# A helical minibinder on a cupin surface

The binder covered a stretch of β-strands rich in aromatic and aliphatic side chains, edged by more polar loops. That surface belongs to a cupin type-2 domain-containing protein from the TACK group.

Target: MKALGELFNIFNKPEYVVRPGIRLRPIYYTDVFMVILFVIEDEVPLHRHLSIQFGLILDGEAIFKIGDREFKVSGNTFYYIPSNVEHSVKVLKKPLYALDFFIPPREDYMKYFKNRSSL

Starting binder, 91 residues with three helices: NKKSKELLKFAEEKEKELEELFKKGPFDDKEYLKVFKFVVKLAEKAEKILKEEIKEGESSSEEIKQSRQLALFLLQDLIKKLREQIKKLEQ

Predicted starting complex, target first:
């Protein structure tokens, strides 16, 4: 995973702390969707959001709870989270690297795309 | 703008078609296949949007152009891997 961090650094995609144990790199967004790389150490608490989310685990292992369903995920595992469905993540092998797409863009993550001109 | 509304409408309509499936417990392979085929189509529509932005965005800053290319690369890799998983589920 060191090589992934170097790739995102070369593309000037800085890493921000969302909360303790949850970091993200903002990749790009359009009017329609947003692309974020998450790095998760321990867990993502139960939450929900309007944006649908699909993603791919790049490395690590975790249990995703999506609605009433649980899924064990690891590298190259795909997942989909419907609009407004509660979900949480418990990391088993840290850190978990998750590439996420949100449709529409998450408004609460817009602040991490600081300075539109620098994108 | 028009592309944004079309993609969001498509996503909403397809979620309604899969609503009962999302309410159920653990998915079997046939249910995973339905979800993955839906998401592939959604990702392909997002890919078209990025390709159009690349064509239309020659005047954008180099940083924005590079970010589009990175996003496109990541999305195309995801689509490739998802199609491979679909093929496995269909076997």
């Amino acid at each position: 995973m060191k090589a992934l961090g170097e790739l995102f650094n070369i593309f000037n995609k800085p890493e921000y702390v969302v909360r303790p144990g949850i970091r993200l790199r903002p990749i790009y967004y359009t009017d329609v969707f947003m692309v974020i790389l998450f790095v998760i150490e321990d867990e993502v608490p139960l939450h929900r959001h309007l944006s649908i989310q699909f993603g791919l685990i790049l490395d690590g292992e975790a249990i995703f709870k999506i609605g009433d369903r649980e899924f064990k995920v690891s590298g190259n595992t795909f997942y989909y989270i419907p609009s407004n469905v509660e979900h949480s993540v418990k990391v088993l092998k840290k850190p978990l690297y998750a590439l996420d797409f949100f449709i529409p863009p998450r408004e609460d993550y817009m602040k991490y795309f600081k300075n539109r001109s620098s994108l | 703008n028009k592309k944004s509304k079309e993609l969001l409408k498509f996503a909403e309509e397809k979620e309604k078609e899969l609503e009962e499936l999302f309410k159920k417990g653990p998915f079997d392979d046939k249910e995973y296949l339905k979800v993955f085929k839906f998401v592939v189509k959604l990702a392909e529509k997002a890919e078209k949007i990025l390709k159009e932005e690349i064509k239309e965005g020659e005047s954008s800053s180099e940083e924005i152009k590079q970010s589009r290319q990175l996003a496109l690369f990541l999305l195309q890799d995801l689509i490739k891997k998802l199609r491979e998983q679909i093929k496995k589920l269909e076997q």

Every structure and outcome here was computed, and none was measured. Each variant changed the best binder so far, the incumbent, and was compared with it.

## 1. Position 39

Methionine went in place of Val39, which lay in helix 2 against the target's Phe54 and Tyr80. The short version: likely better binding. Met39 kept those neighbours and reached the target's Phe78 and Tyr79, suggesting that a longer, flexible side chain filled this aromatic patch better. The variant became the incumbent.

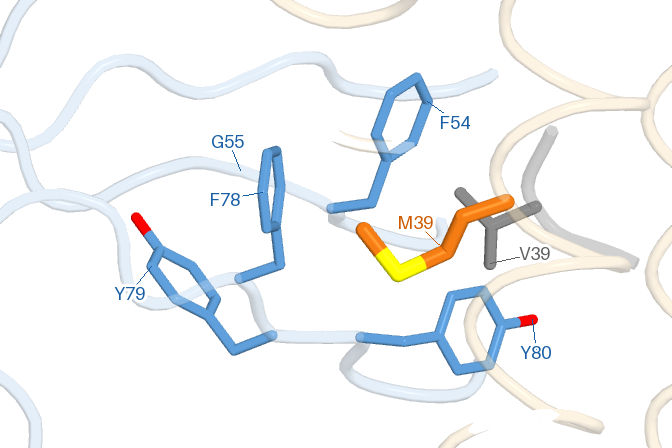
Methionine in place of Val39 by the target's Phe54, Phe78, Tyr79 and Tyr80, with the old side chain gray, the new one orange and target residues blue. Dashes in these pictures mark polar contacts in a single prediction; a bond that most other predictions lack is treated as absent in the text.

## 2. Position 67

Glycine went in place of Ser67 in helix 3, which hydrogen-bonded to the target's Lys13 and rested on Tyr28. Once glycine was introduced, the binder was predicted to be far weaker. Gly67 only grazed the target; losing the hydroxyl and loosening the helix may both have mattered.

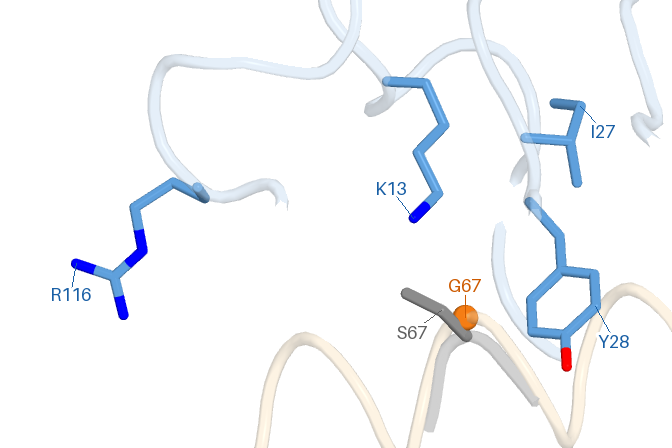
Glycine in place of Ser67, with the target's Lys13, Ile27, Tyr28 and Arg116.

## 3. Positions 4 and 78

Lysine went in place of Ser4, and phenylalanine in place of Leu78. In helix 1, Ser4 had touched the target's Val32 and hydrogen-bonded to the Asp31 backbone; in helix 3, Leu78 had met the target's Phe54, Phe78 and Phe101. Where both changes were made, predicted affinity climbed.

Lys4 formed a salt bridge with Asp31, while the new ring kept leucine's partners and added the target's Gly55 and Leu56. Either charge pairing or fuller packing could explain the gain. Both changes were carried forward.

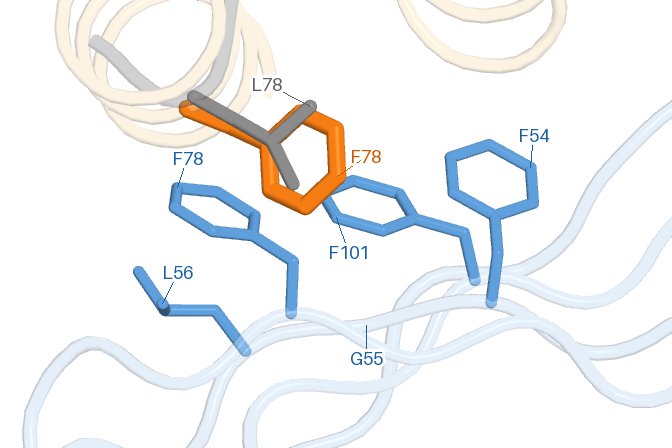
Phenylalanine in place of Leu78, with the target's Phe54, Gly55, Leu56, Phe78 and Phe101.

## 4. Position 24

Tyrosine went in place of Lys24, a loop residue whose backbone hydrogen-bonded to the target's Arg69. In the model, this variant engaged the target about as strongly as the incumbent did. That bond disappeared, as did one from the binder's Gly25, so neither seemed essential. Lysine stayed.

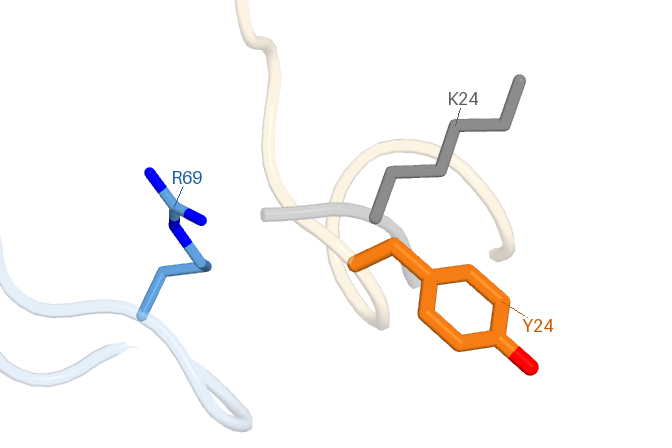
Tyrosine in place of Lys24, near the target's Arg69.

## 5. Position 82

Tryptophan went in place of Leu82, which sat in helix 3 against the target's Phe78. Swapping it in left a much weaker predicted binder. Trp82 still touched that ring, but the binder's Val35 and Ile49 lost the target's Tyr80 and Phe33, respectively. The bulky indole may have shifted the helices.

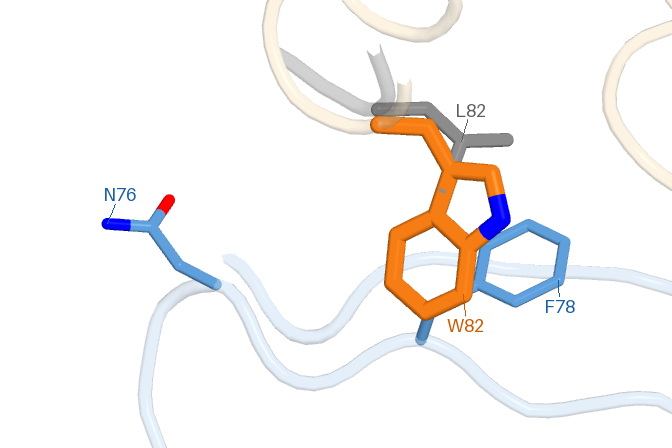
Tryptophan in place of Leu82, with the target's Asn76 and Phe78.

## 6. Positions 42 and 43

Helix 2 received lysine in place of Leu42, which leaned on the target's Phe54, and glutamine in place of Ala43, which just brushed it. What the pair produced was far weaker predicted binding. The binder could not be placed reliably. Burying a charge and an amide against phenylalanine was probably costly, though their effects were not separated.

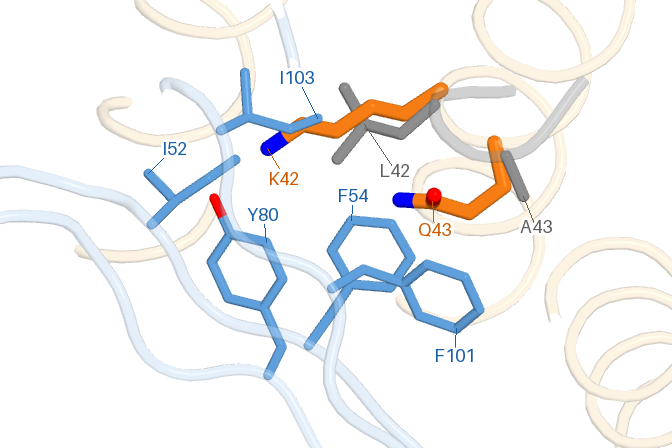
Lysine in place of Leu42 and glutamine in place of Ala43, laid onto the earlier pose by the target's Ile52, Phe54, Tyr80, Phe101 and Ile103.

## 7. Positions 78 and 81

Glutamine went in place of the binder's Phe78, seated in the target's hydrophobic patch, and proline in place of Lys81, which touched the target's Phe78. The short version: likely much worse binding. Gln78 reached the target's Leu99 but lost Phe54 and Gly55, while Pro81 kept lysine's partner. A buried amide, a proline-distorted helix, or both could have been responsible.

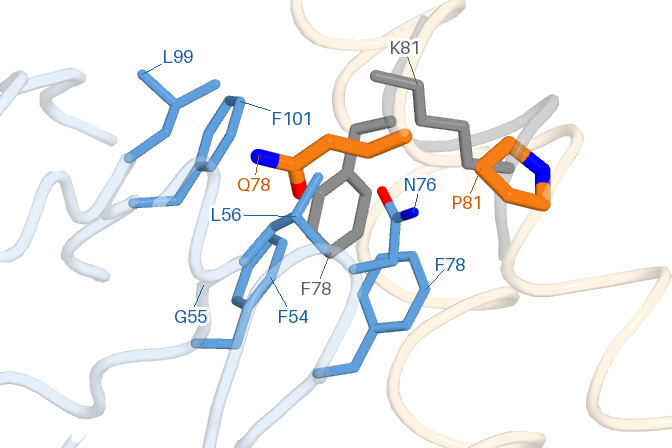
Glutamine in place of Phe78 and proline in place of Lys81, with the target's Phe54, Leu56, Asn76, Phe78 and Phe101.

## 8. Positions 24 and 71

Asparagine went in place of Lys24, backbone-bonded to the target's Arg69, and leucine in place of Ala71, which faced the target's Tyr28 from helix 3. With these introduced, the binder became weaker in the prediction.

Asn24 scarcely met Arg69. Leu71 added the target's Phe33 and Val35, but the binder's Leu50 lost Phe33 and its Leu74 lost Ile27. Since position 24 had tolerated tyrosine, crowding at 71 seemed the likelier cause.

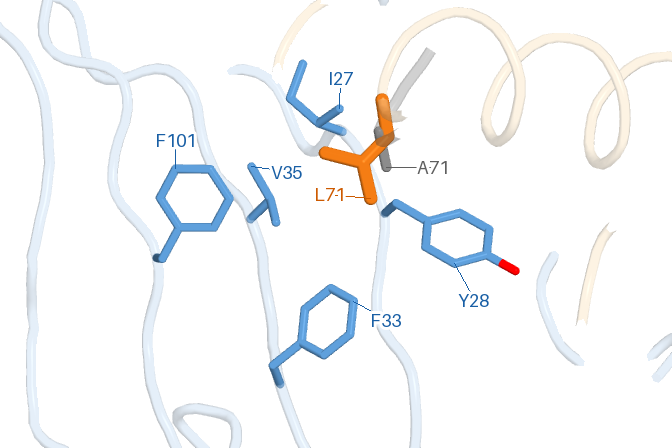
Leucine in place of Ala71, with the target's Tyr28, Phe33 and Val35.

## 9. Position 27

Tryptophan went in place of Phe27, a loop residue lying against the target's Arg69. With this change, computed affinity climbed. Trp27 had the same partner, and the binder's Met39 regained contact with the target's Phe78. An indole generally stacks well on arginine, which may explain the gain. This became the incumbent.

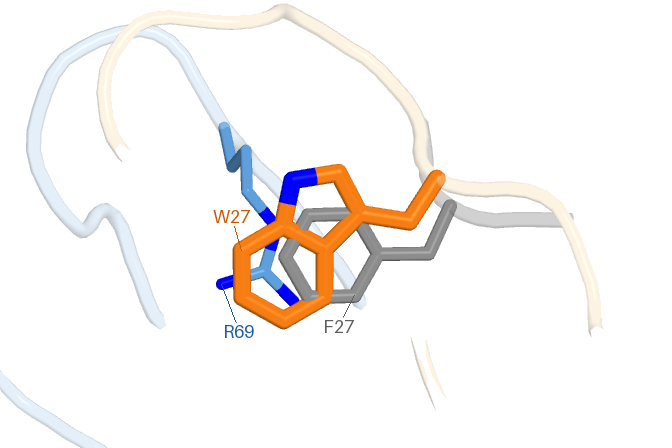
Tryptophan in place of Phe27, beside the target's Arg69.

## 10. Position 78

Proline went in place of the binder's Phe78, which spanned the target's Phe54, Gly55, Leu56, Phe78 and Phe101. The proline variant was predicted to engage the target far less strongly than the incumbent. Of those partners, only Leu56 and Phe78 remained. Proline probably left the patch underfilled and strained helix 3.

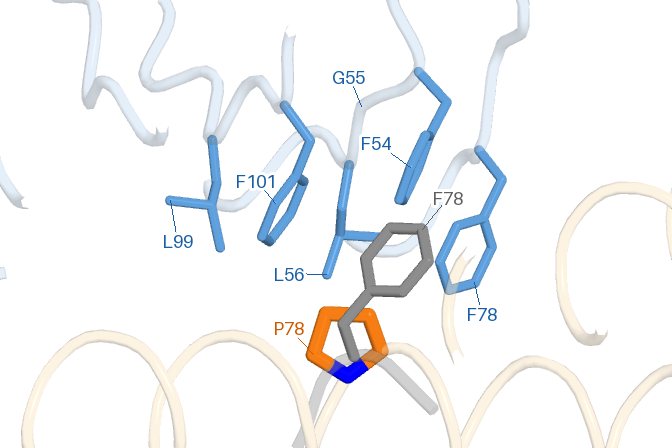
Proline in place of Phe78, with the target's Phe54, Leu56, Phe78 and Phe101.

## 11. Position 68

Glutamine went in place of Arg68 in helix 3, which both packed against and hydrogen-bonded to the target's Tyr28. The swap left an about equally good predicted binder. Gln68 preserved both interactions, suggesting that the charge was dispensable. Arginine was retained.

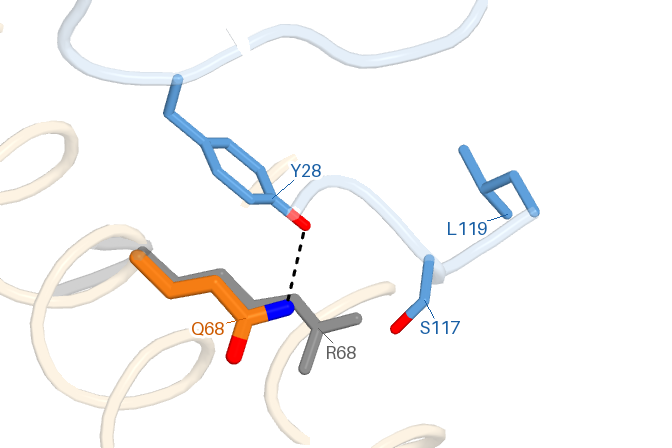
Glutamine in place of Arg68, with the target's Tyr28, Ser117 and Leu119.

## 12. Position 24

Glutamine went in place of Lys24, by now only skimming the target's Asp68 and Arg69. What it produced was essentially unaltered binding in the model. Gln24 hardly touched Arg69, consistent with a peripheral position, and was not adopted.

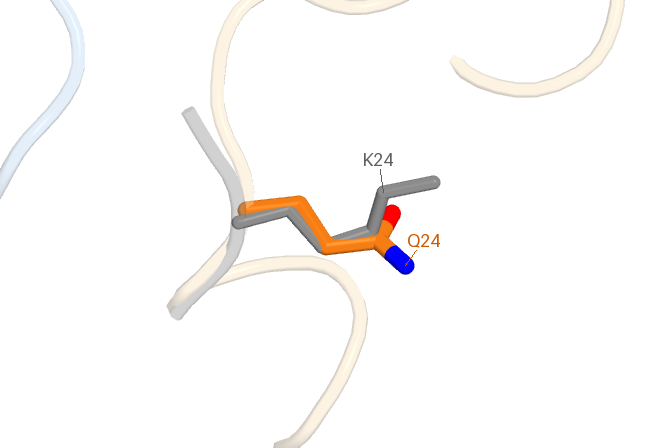
Glutamine in place of Lys24, with no target residue near enough to draw.

## 13. Position 7

Lysine went in place of Leu7, which tucked against the target's Val32 and Ile103 from helix 1. In short: likely worse binding. Lys7 lost Ile103, and the binder's Lys4 came off Val32. A charged tip presumably suited this nonpolar spot poorly.

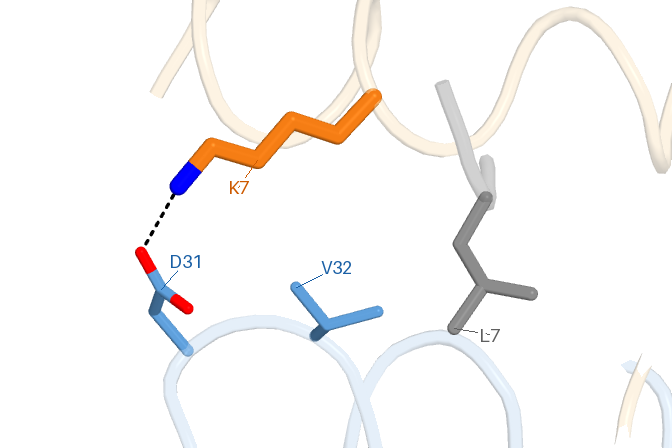
Lysine in place of Leu7 by the target's Asp31 and Val32, with the old binder laid onto the new pose.

## 14. Position 69

Histidine went in place of Gln69, a helix 3 residue with no consistent target contact. Once it was introduced, the modelled binder was neither appreciably tighter nor weaker. His69 found no steady partner either, which probably explains the indifference. The incumbent stood.

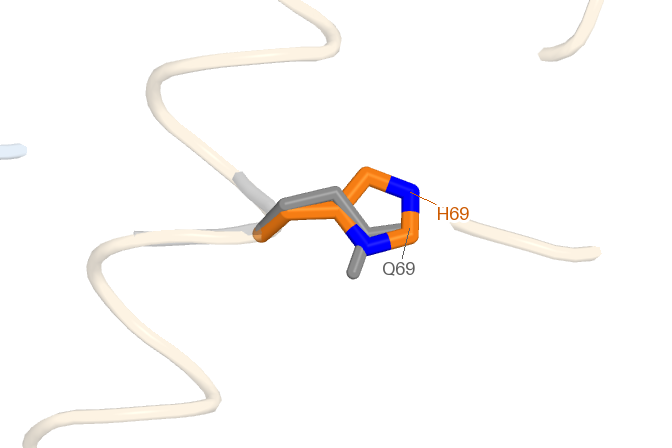
Histidine in place of Gln69, with no target residue within drawing distance.

## 15. Positions 24 and 70

Isoleucine went in place of Lys24, at the fringe near the target's Arg69, and asparagine in place of Leu70, which rested on the target's Lys13 and Ile27 from helix 3. Where both were made, predicted affinity fell sharply. Ile24 stayed marginal, while Asn70 left leucine's partners for the target's Ile10. Lost hydrophobic packing at 70 was the likelier cause, though it was not tested alone.

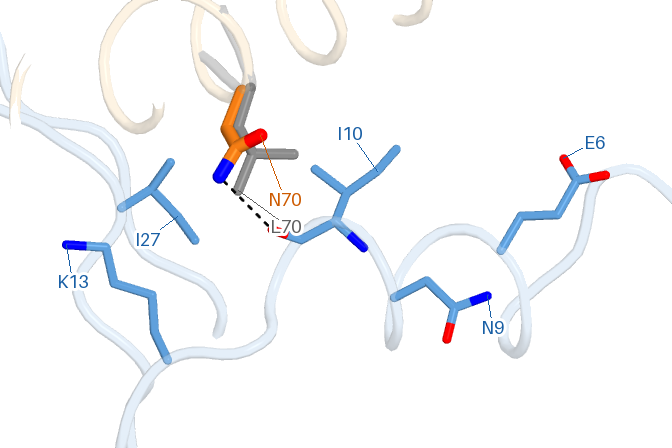
Asparagine in place of Leu70, with the target's Ile10, Lys13 and Ile27.

## 16. Positions 17 and 46

Lysine went in place of Glu17, which had no steady partner from helix 1, and isoleucine in place of Ala46, which touched the target's Phe33 from helix 2. This variant was computed to engage the target about as strongly as the incumbent.

Lys17 stayed clear. Ile46 added the target's Phe54 and Ile103, but the binder's Lys4 and Leu7 lost their packing on the target's Val32, so gains and losses may have cancelled. Neither change was kept.

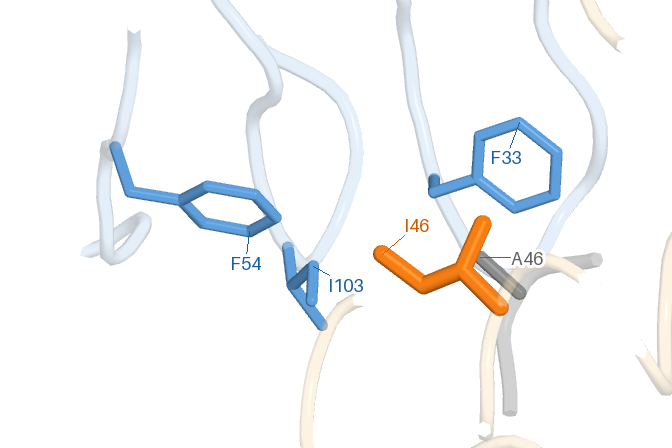
Isoleucine in place of Ala46, with the target's Phe33, Phe54 and Ile103.

## 17. Position 73

Asparagine went in place of Phe73 in helix 3, which made no lasting target contact. Swapping it in left predicted binding about as good as before. Asn73 touched the target's Phe8, apparently to little effect, and the incumbent remained.

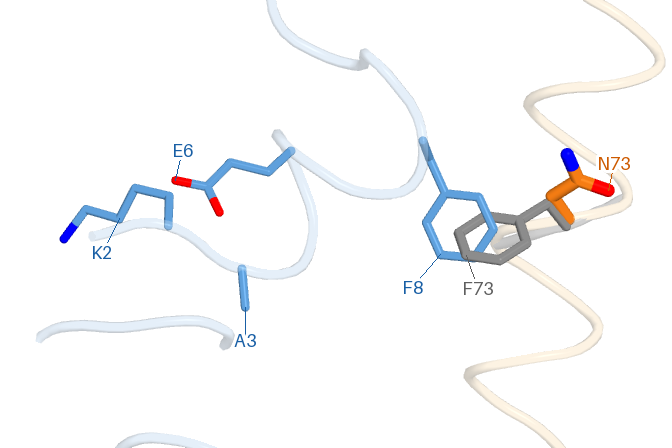
Asparagine in place of Phe73, with the target's Lys2, Ala3, Glu6 and Phe8.

## 18. Positions 23 and 78

Alanine went in place of Lys23, which grazed the target's Asp68 from helix 1, and aspartate in place of the binder's Phe78, nestled among the target's phenylalanines. What these produced was far weaker predicted binding, with no dependable docking arrangement. A carboxylate in that hydrophobic patch was the natural suspect.

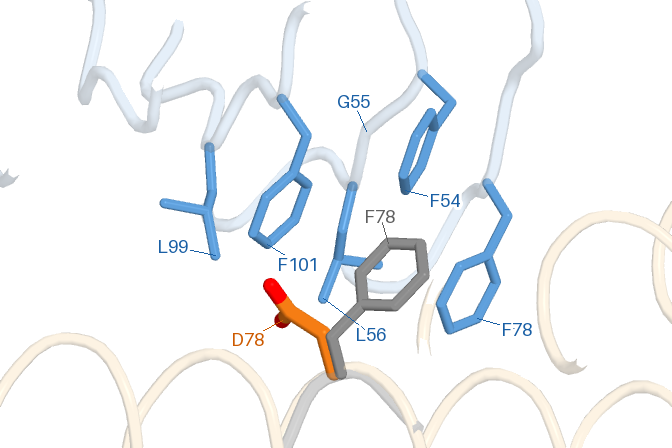
Aspartate in place of Phe78, laid onto the earlier pose by the target's Phe54, Leu56, Phe78 and Phe101.

## 19. Positions 11 and 78

Valine went in place of Ala11, which brushed the target's Ile52 from helix 1, and aspartate again in place of the binder's Phe78 in the hydrophobic patch. The short version: likely much worse binding, again without a trustworthy pose. The same result with a different companion change pointed toward aspartate, although it was never tried alone.

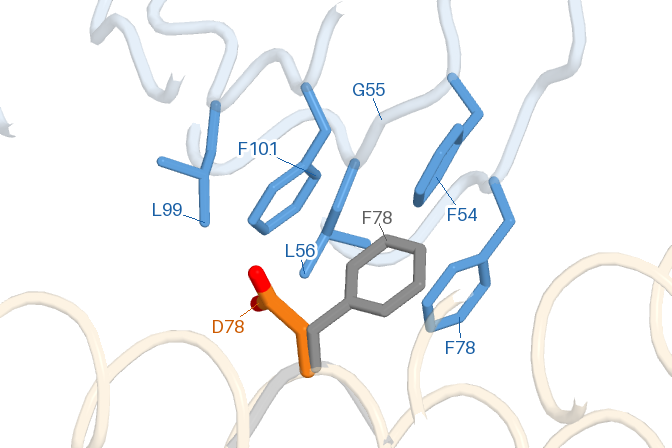
Aspartate in place of Phe78, superposed on the earlier pose with the target's Phe54, Gly55, Leu56, Phe78, Leu99 and Phe101.

## What the target wants

The best design was variant 9, carrying Lys4, Trp27, Met39 and Phe78. It was predicted to bind far better than the start, with a confidently modelled interface.

Final binder: NKKKKELLKFAEEKEKELEELFKKGPWDDKEYLKVFKFMVKLAEKAEKILKEEIKEGESSSEEIKQSRQLALFLLQDFIKKLREQIKKLEQ

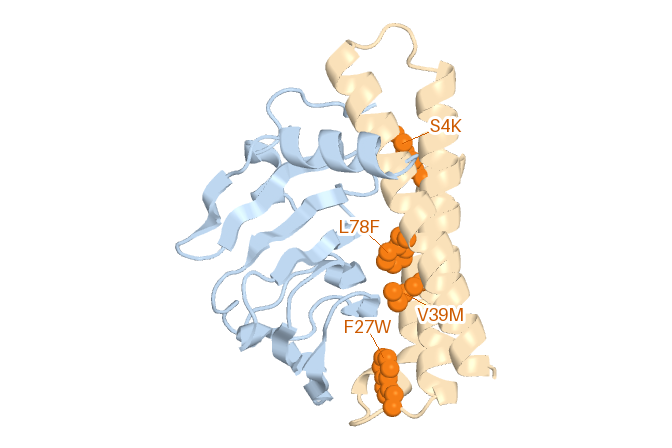
The final complex, with the target pale blue, the binder pale orange and side chains that differ from the start as orange spheres.

The predictions favored hydrophobic side chains over the target's Phe54, Phe78, Tyr80 and Phe101: methionine at binder position 39, phenylalanine at 78, and leucine retained at 42 and 82. Toward the edges, they favored leucine at 7 and 70, serine at 67 for the target's Lys13, and tryptophan at 27 against its Arg69. Lysine at 4 paired with the target's Asp31, though its benefit was never separated from that of the binder's Phe78. Position 68 accepted arginine or glutamine, and 24, 69 and 73 tolerated the single changes tried.

The predictions argued against charged or polar groups on the hydrophobic face, proline or glycine at the tested contacts of helix 3, and extra bulk at 82 and probably 71.